User: What surface does this nanobody cover on its target, PTS glucose transporter subunit IIA from Flaviflexus?

Target: MNFYSPIAGTVLGLESVPDPVFSSLMLGPGCAIDPSETGVMTVLSPCDGEVTSVRSHAVVVSSCLVHAGIDTHKSDALTALVKEGDQVSVGTPLITVDLDRLGDLESMVVVTFPQKRTNAWNQGVAPGAQVTAGDLLGKLD

Starting nanobody: QVQLQESGGGLVQPGGSLRLSCAASGTITKDNSLGWYRQAPGKERELVASIFRDILNAYAESVEGRFTISRDNVKNTLYLQMNSLKPEDTAMYYCRDYNRNSWGQGTQVTVSS

Modelled complex:
Amino acid sequence: MNFYSPIAGTVLGLESVPDPVFSSLMLGPGCAIDPSETGVMTVLSPCDGEVTSVRSHAVVVSSCLVHAGIDTHKSDALTALVKEGDQVSVGTPLITVDLDRLGDLESMVVVTFPQKRTNAWNQGVAPGAQVTAGDLLGKLD
Amino acid sequence: QVQLQESGGGLVQPGGSLRLSCAASGTITKDNSLGWYRQAPGKERELVASIFRDILNAYAESVEGRFTISRDNVKNTLYLQMNSLKPEDTAMYYCRDYNRNSWGQGTQVTVSS
């Protein structure tokens, strides 16, 4: 199953995320994207599926957690665009982030697979590479 | 600094059940991320189950369908309900608070006939 970048930016390994929840793989394998966008950023679904959990800063689509920023549950700069039970496709808008209103909070978007083993994720883009929204990030086996 | 104390371990027959508790000295809220790990002799510590704030729970494949993680934010306590226990579940079990990077001292679970 293929997964696509939710935003434009620089790909990071999870070890570079400044939050032990993500960097310790508590929430499974995956990667992060440090945005190259400005103003209001739209975070897109990396896959087709059903939305099973929604917060202003995080959406679960099927087996994939899409988390916008770090410690952003404390911010009012983020807005969810979907509801639990929605069927979405790759590229469906999930979250808007007003980057000018995040203050000092990190804006990277983290994509992880909480129910998957580390070796189930096959990243197709090296850390440090540039992507645009909708570019292939990798595959779950 | 938060202190964590596990309890509820013990000796149990295969197929049996145990409920582990992890009491925190500080407040646990919906914003906390918490987990249970285990370590068998000679093996690396492995994640068994986790709660990510109020968003989702996750389980290792080896325990999915048998173990249930939960918490009681009034009692500031994390739980692990372990059903259908197998000898390979024998380990020292530890709780962790990710936000405060705190670990408990552990409680032994032994599954043996």
């Amino acid at each position: 199953m293929n997964f696509y970048s939710p935003i434009a930016g620089t790909v990071l390994g999870l070890e570079s995320v400044p939050d032990p929840v993500f960097s310790s793989l508590m929430l499974g394998p995956g990667c992060a994207i440090d945005p190259s966008e400005t103003g209001v950023m739209t975070v897109l679904s990396p896959c087709d599926g059903e939305v099973t959990s929604v917060r202003s800063h995080a959406v679960v689509v099927s087996s994939c957690l899409v988390h916008a920023g770090i410690d952003t549950h404390k911010s009012d700069a983020l807005t969810a665009l979907v509801k639990e039970g929605d069927q979405v496709s790759v590229g469906t808008p999930l979250i808007t982030v007003d980057l000018d209103r995040l203050g000092d909070l990190e804006s990277m978007v983290v994509v992880t697979f909480p129910q998957k083993r580390t070796n189930a994720w096959n990243q197709g883009v090296a850390p440090g590479a540039q992507v645009t929204a909708g570019d292939l990030l990798g595959k779950l086996d | 600094q938060v202190q964590l104390q596990e309890s509820g371990g013990g000796l149990v027959q295969p197929g049996g059940s145990l409920r582990l508790s992890c009491a925190a000295s500080g407040t646990i809220t919906k914003d906390n991320s918490l987990g249970w790990y285990r370590q068998a002799p000679g093996k690396e510590r492995e994640l068994v189950a986790s709660i990510f704030r109020d968003i989702l729970n996750a389980y290792a494949e080896s325990v999915e369908g048998r173990f249930t993680i939960s918490r009681d934010n009034v009692k500031n306590t994390l739980y692990l309900q372990m059903n259908s226990l197998k000898p390979e579940d024998t380990a020292m079990y530890y709780c962790r608070d990710y936000n405060r990077n705190s670990w408990g001292q552990g409680t032994q679970v032994t599954v043996s006939s």

Expert: It covers a hydrophobic patch of target residues Val21, Met26, Leu27 and Leu65, a polar area around Arg55, His57, His67 and His73, and a loop bearing Pro114, Gln115 and Arg117. The binder's CDR2 makes most of the contacts. Numbering is sequential along each chain, with no antibody scheme. All structures and binding changes here are computed, not measured.

User: Taking that as the reference, does S50F with R53Q push affinity up or down?

Expert: Up, by a large predicted margin, making this the new reference. Binder Ser50 reaches only target Met26, whereas Phe50 also lies against Val21 and Leu27, plausibly burying more hydrophobic surface. Binder Gln53 keeps the arginine's hydrogen bond to target His57 but drops those to His67 and His73, while binder Asp31 gains a salt bridge to target Arg55. This round can't separate the two mutations.

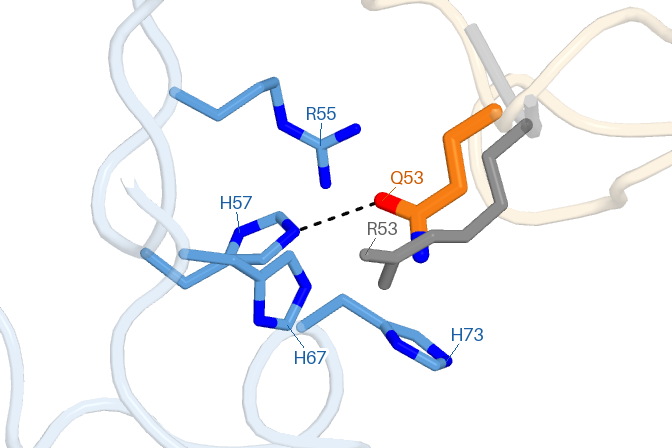
R53Q beside target Arg55, His57, His67 and His73, with the old side chain gray, the new one orange and target residues blue. Here and below, any dashes link polar atoms that lie close in one sampled model; only those that persist from model to model count as bonds in the text.

User: Would F52N disrupt binding?

Expert: Yes, predicted binding is severely disrupted, so the reference stands. Binder Phe52 rests against target Val21, Leu27, Leu65 and His67. The variant can't be placed reliably, but a small polar amide is presumably a poor substitute for that ring.

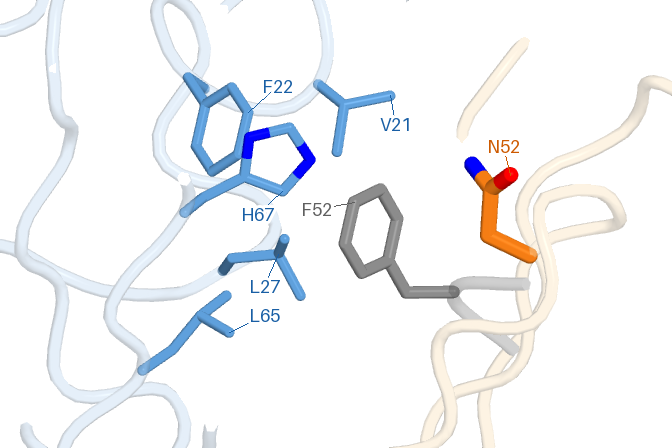
F52N among target Val21, Phe22, Leu27, Leu65 and His67.

User: Assess whether F50S with A58S damages binding.

Expert: It does; modelled binding suffers, and neither is kept. Binder Ser50 retains target Met26 but loses Val21 and Leu27, and binder Asp31 loses its salt bridge. Binder Ser58 settles against target Pro114, which alanine only grazes, apparently without making up the loss.

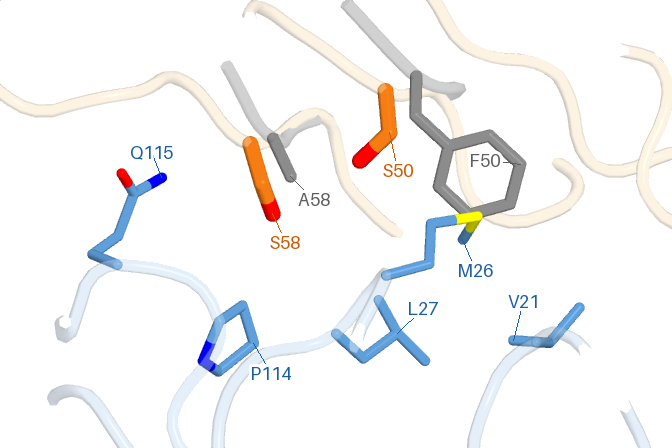
F50S and A58S with target Val21, Met26, Leu27 and Pro114.

User: Does the variant with F52I and I55N retain less affinity than the reference?

Expert: Yes, it is predicted to retain far less, and is dropped. Of the ring's target partners, binder Ile52 keeps only Leu65. Binder Ile55 leans on target Arg55 and makes a backbone hydrogen bond to target Ser53; asparagine makes one to Arg55 instead. The whole binder shifts, suggesting a lost anchor.

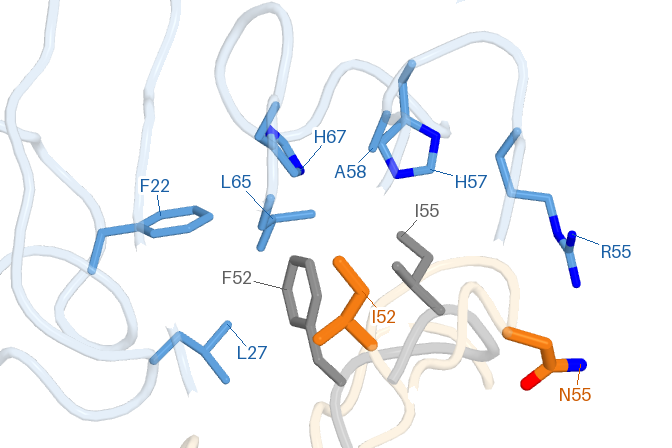
F52I and I55N with target Leu27, Arg55, Leu65 and His67.

User: Will K30E with D54E let the binder engage more strongly?

Expert: No, much less strongly in the prediction, so the reference holds. In CDR1, Glu30 removes the like-charge pairing of Lys30 with target Arg55, but also most of the contact. Binder Glu54 loses the aspartate's packing and salt bridge with that arginine. Complementary charge seems of little use without the geometry to match.

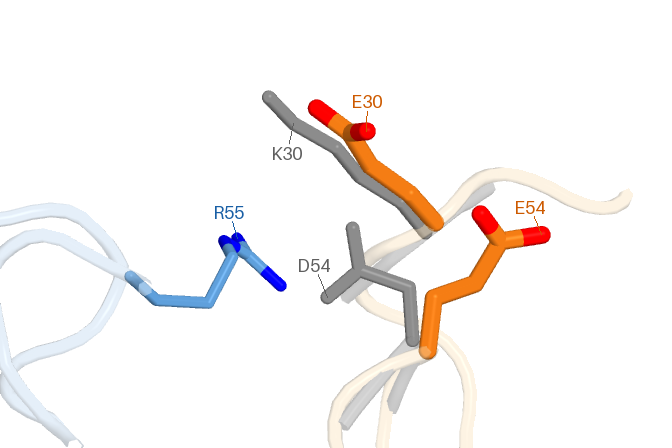
K30E and D54E around target Arg55.

User: I'd welcome your opinion on whether F52Y with Q53R pushes affinity up or down.

Expert: Down, steeply, as computed, and the pair is discarded. Binder Tyr52 adds a hydrogen bond to target His67, and binder Arg53 regains those to His67 and His73. However, target Arg55 loses its salt bridge with binder Asp31 and its packing with binder Ile55, which may outweigh the gains.

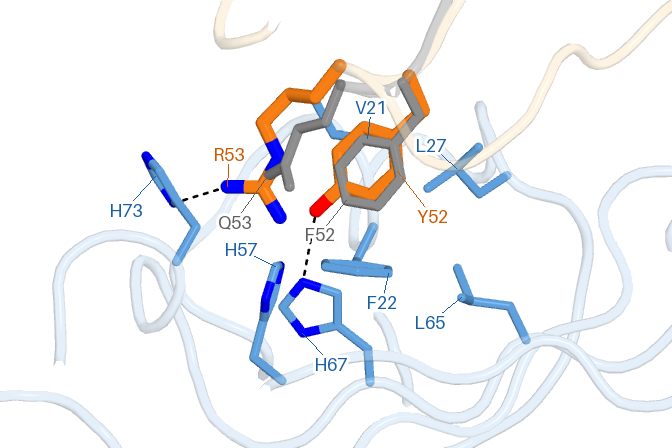
F52Y and Q53R with target Val21, His57, His67 and His73.

User: Would F52Y alone disrupt binding?

Expert: No, it enhances predicted binding and joins the reference. Binder Tyr52 gives up target Leu65 but stays against Val21, Leu27 and His67, and hydrogen bonds to that histidine. A hydroxyl-bearing ring seems suited to this border between hydrophobic and polar surface. This also points to Q53R as the previous round's liability, perhaps through its bulk or its charge near target Arg55.

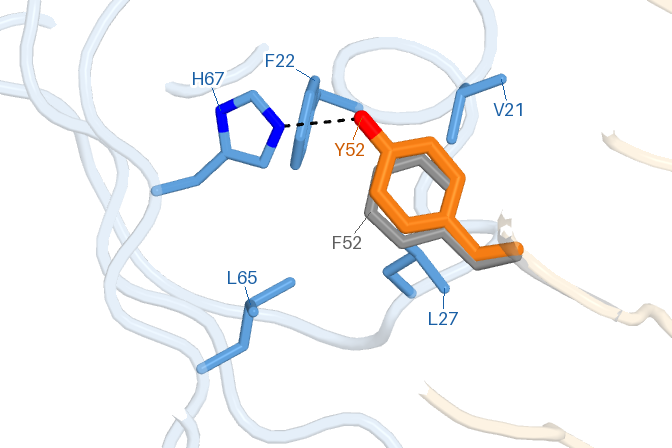
F52Y among target Val21, Phe22, Leu27, Leu65 and His67.

User: Assess whether F50L with N57Y damages binding.

Expert: It does; computed binding suffers badly, leaving the reference unchanged. Binder Leu50 only brushes target Met26 and Leu27 and misses Val21, so hydrophobicity may not suffice without the ring's reach. Binder Tyr57 loses the backbone hydrogen bond to target Gln115 and finds no lasting partner. Either loss could be responsible.

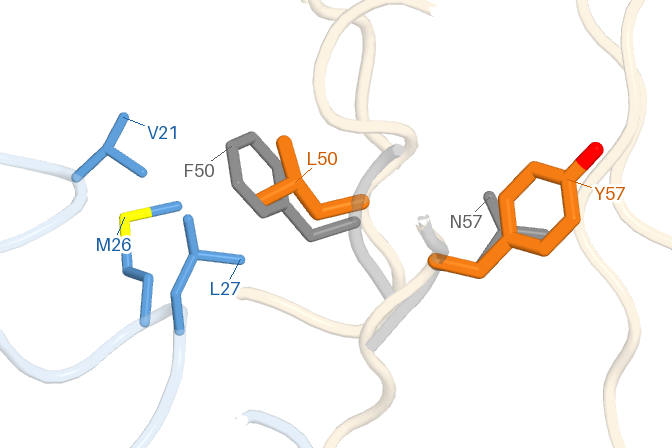
F50L and N57Y with target Val21, Met26 and Leu27.

User: Does the variant with D54S and I55T retain less affinity?

Expert: Yes, far less is expected, so neither carries forward. Binder Ser54 trades a salt bridge with target Arg55 for a backbone hydrogen bond, while binder Thr55 leaves target Ser53 and Arg55 to bond with His57. The binder also loses Asp31's salt bridge and Tyr52's bond to target His67. New hydrogen bonds to target Asp19 and His73 apparently don't compensate.

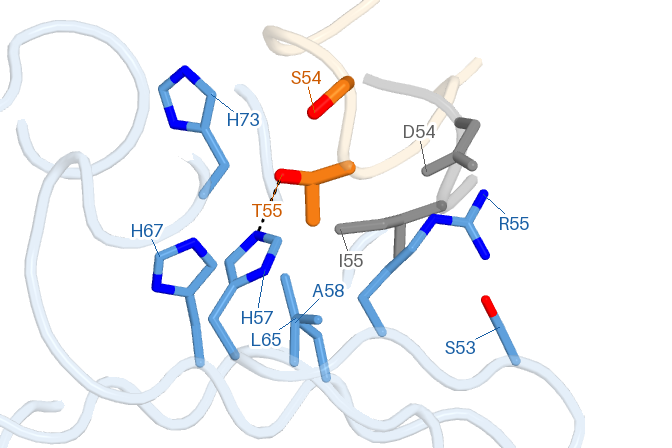
D54S and I55T with target Ser53, Arg55, His57 and His67.

User: Will D54N with N57S let the binder engage more strongly?

Expert: No, about as strongly by prediction, and the reference stays. Binder Asn54 replaces the salt bridge to target Arg55 with a hydrogen bond, and binder Lys30 and Gln53 also bond to that arginine. Shape may therefore matter more than charge at position 54. Binder Ser57 preserves the backbone bond to target Gln115.

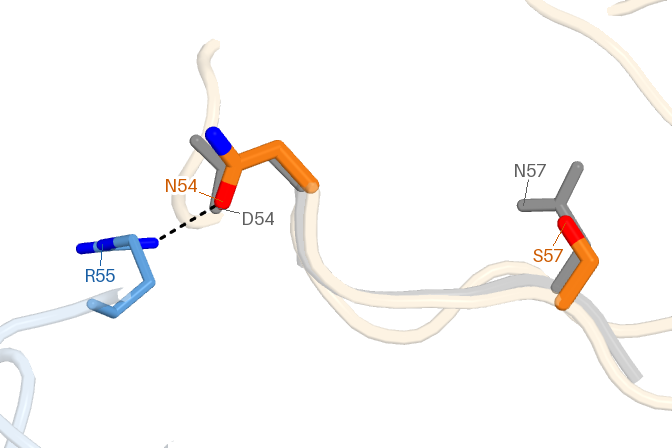
D54N and N57S with target Arg55.

User: In your opinion, does L56V with A58V push affinity up or down?

Expert: Up, as modelled, and both enter the reference. Binder Val56 loses the leucine's contact with target Leu65 but keeps Pro114. Binder Val58 sits against that proline, which alanine hardly reaches. A snugger hydrophobic fit around its ring is a plausible cause, though neither mutation is tested alone.

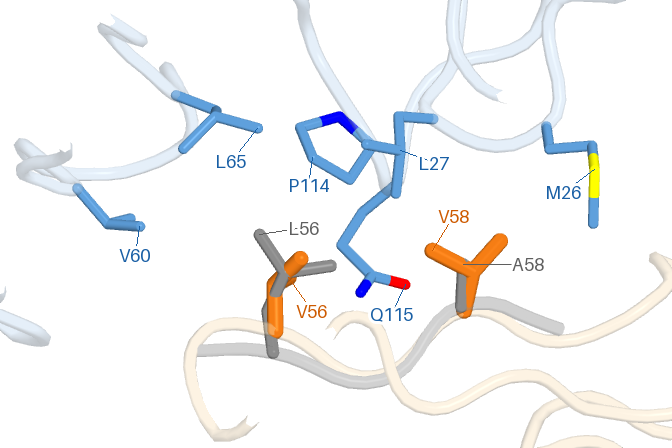
L56V and A58V with target Met26, Leu65, Pro114 and Gln115.

User: Would N57T with Y98W disrupt binding?

Expert: No, predicted binding looks undisturbed, though with no gain the reference remains. Binder Thr57 keeps the backbone bond to target Gln115. In CDR3, Trp98 covers target Val21 and Met26 just as tyrosine does, so the larger ring finds no new partner.

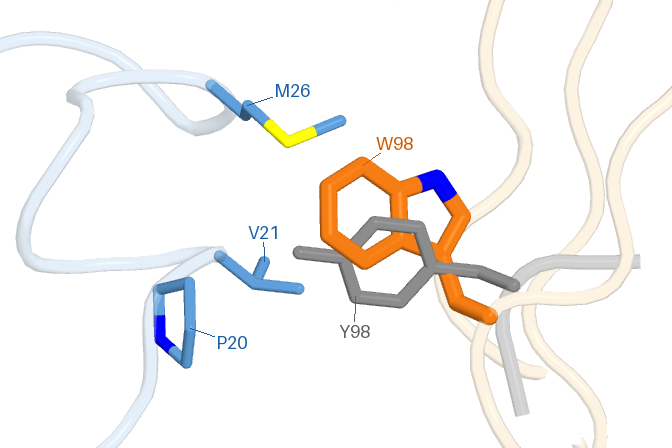
Y98W beside target Pro20, Val21 and Met26.

User: Assess whether K30Q with Q53Y damages binding.

Expert: It does; expected binding suffers greatly, and both are set aside. Binder Gln30 keeps the backbone bond to target Arg55 and removes the like charge, but loses the lysine's packing. Binder Gln53 bonds to target His57 and His73 in the current reference, whereas tyrosine engages only His73. Either lost contact could matter.

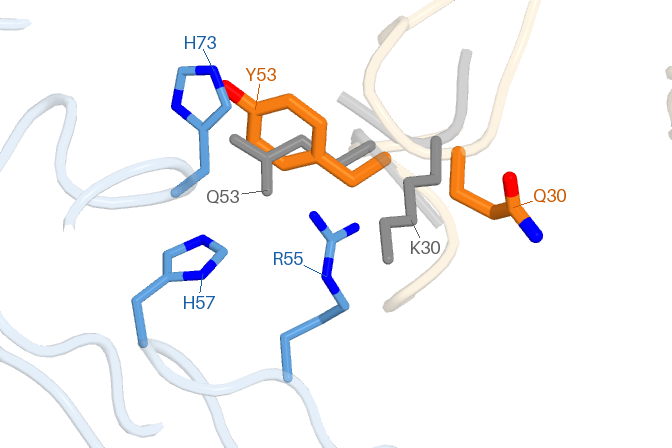
K30Q and Q53Y with target Arg55, His57 and His73.

User: Does the variant with Y52V and Y98W retain less affinity?

Expert: Yes, far less by prediction, so it is dropped. No dependable arrangement emerges, so new contacts can't explain it. Since Y98W is tolerated alongside N57T, suspicion falls on binder Val52, which lacks both the ring that covers target Val21 and Leu27 and a hydroxyl for His67.

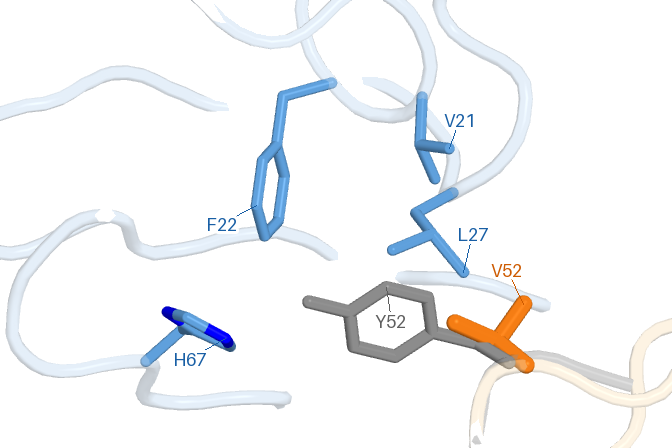
Y52V among target Val21, Phe22, Leu27 and His67.

User: Will N57T alone let the binder engage more strongly?

Expert: No, about as strongly in the computation, so the reference keeps Asn57. Threonine makes the same backbone hydrogen bond to target Gln115, as serine does. That bond seems to accommodate various small polar side chains, though it is absent in the variant with bulky tyrosine.

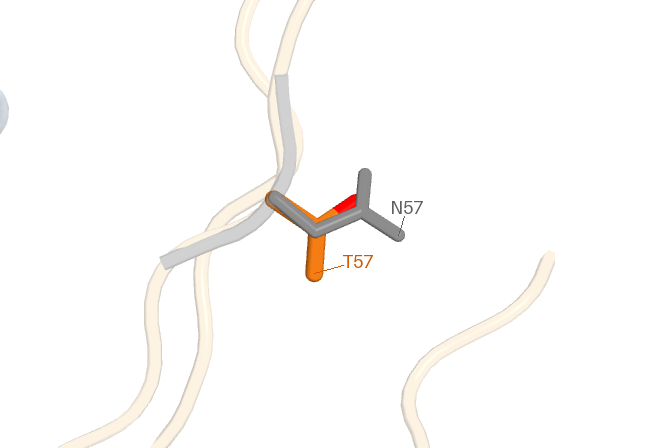
N57T, with no target residue near enough to draw.

User: Does F50S with V58S push affinity up or down?

Expert: Down, by a large predicted margin, and the reference stands. The variant has no trustworthy placement. Serines would presumably forfeit much of the hydrophobic contact that binder Phe50 makes with target Val21, Met26 and Leu27, and that binder Val58 makes with target Pro114.

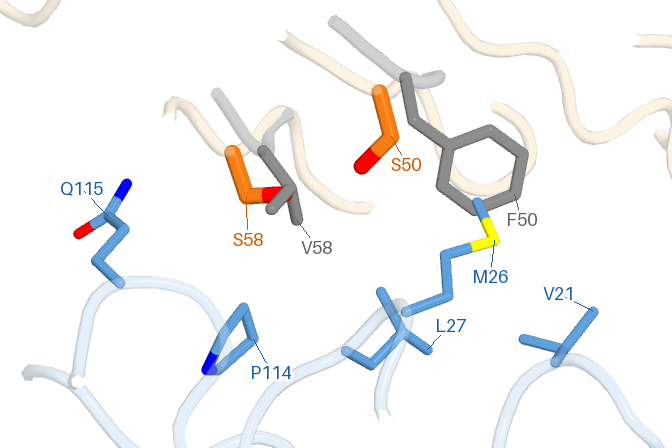
F50S and V58S with target Val21, Met26, Leu27 and Pro114.

User: Which design comes out best overall?

Expert: The one carrying S50F, F52Y, R53Q, L56V and A58V, all in CDR2. It is predicted to bind far better than the start, with a confidently modelled interface.

Its sequence: QVQLQESGGGLVQPGGSLRLSCAASGTITKDNSLGWYRQAPGKERELVAFIYQDIVNVYAESVEGRFTISRDNVKNTLYLQMNSLKPEDTAMYYCRDYNRNSWGQGTQVTVSS

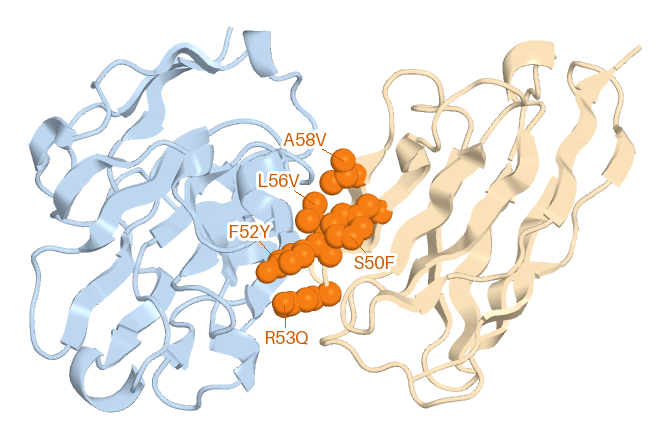
The whole final complex, with the target pale blue, the binder pale orange and side chains that differ from the start as orange spheres.

User: What does this target want from a binder?

Expert: The predictions favor aromatic rings over the target's Val21, Met26 and Leu27 patch: binder Phe50, Tyr52 with its bond to target His67, and tyrosine or tryptophan at 98. They also favor compact hydrophobic side chains, the Val56 and Val58 pair, against target Pro114.

Target Arg55 is best surrounded by binder Lys30, Asp31, Ile55 and either aspartate or asparagine at 54, with binder Gln53 bonding to the nearby histidines. A small polar residue at binder position 57 suits the backbone bond to target Gln115, and framework Glu61 pairs with target Arg117.

The predictions argue against nonaromatic residues at binder positions 50 and 52, bulky ones at 53 and 57, and mutations that loosen the packing around target Arg55, even when their charge looks attractive. Much of that evidence comes from paired mutations, so the firmest lessons are to keep the ring at 52 and avoid arginine at 53.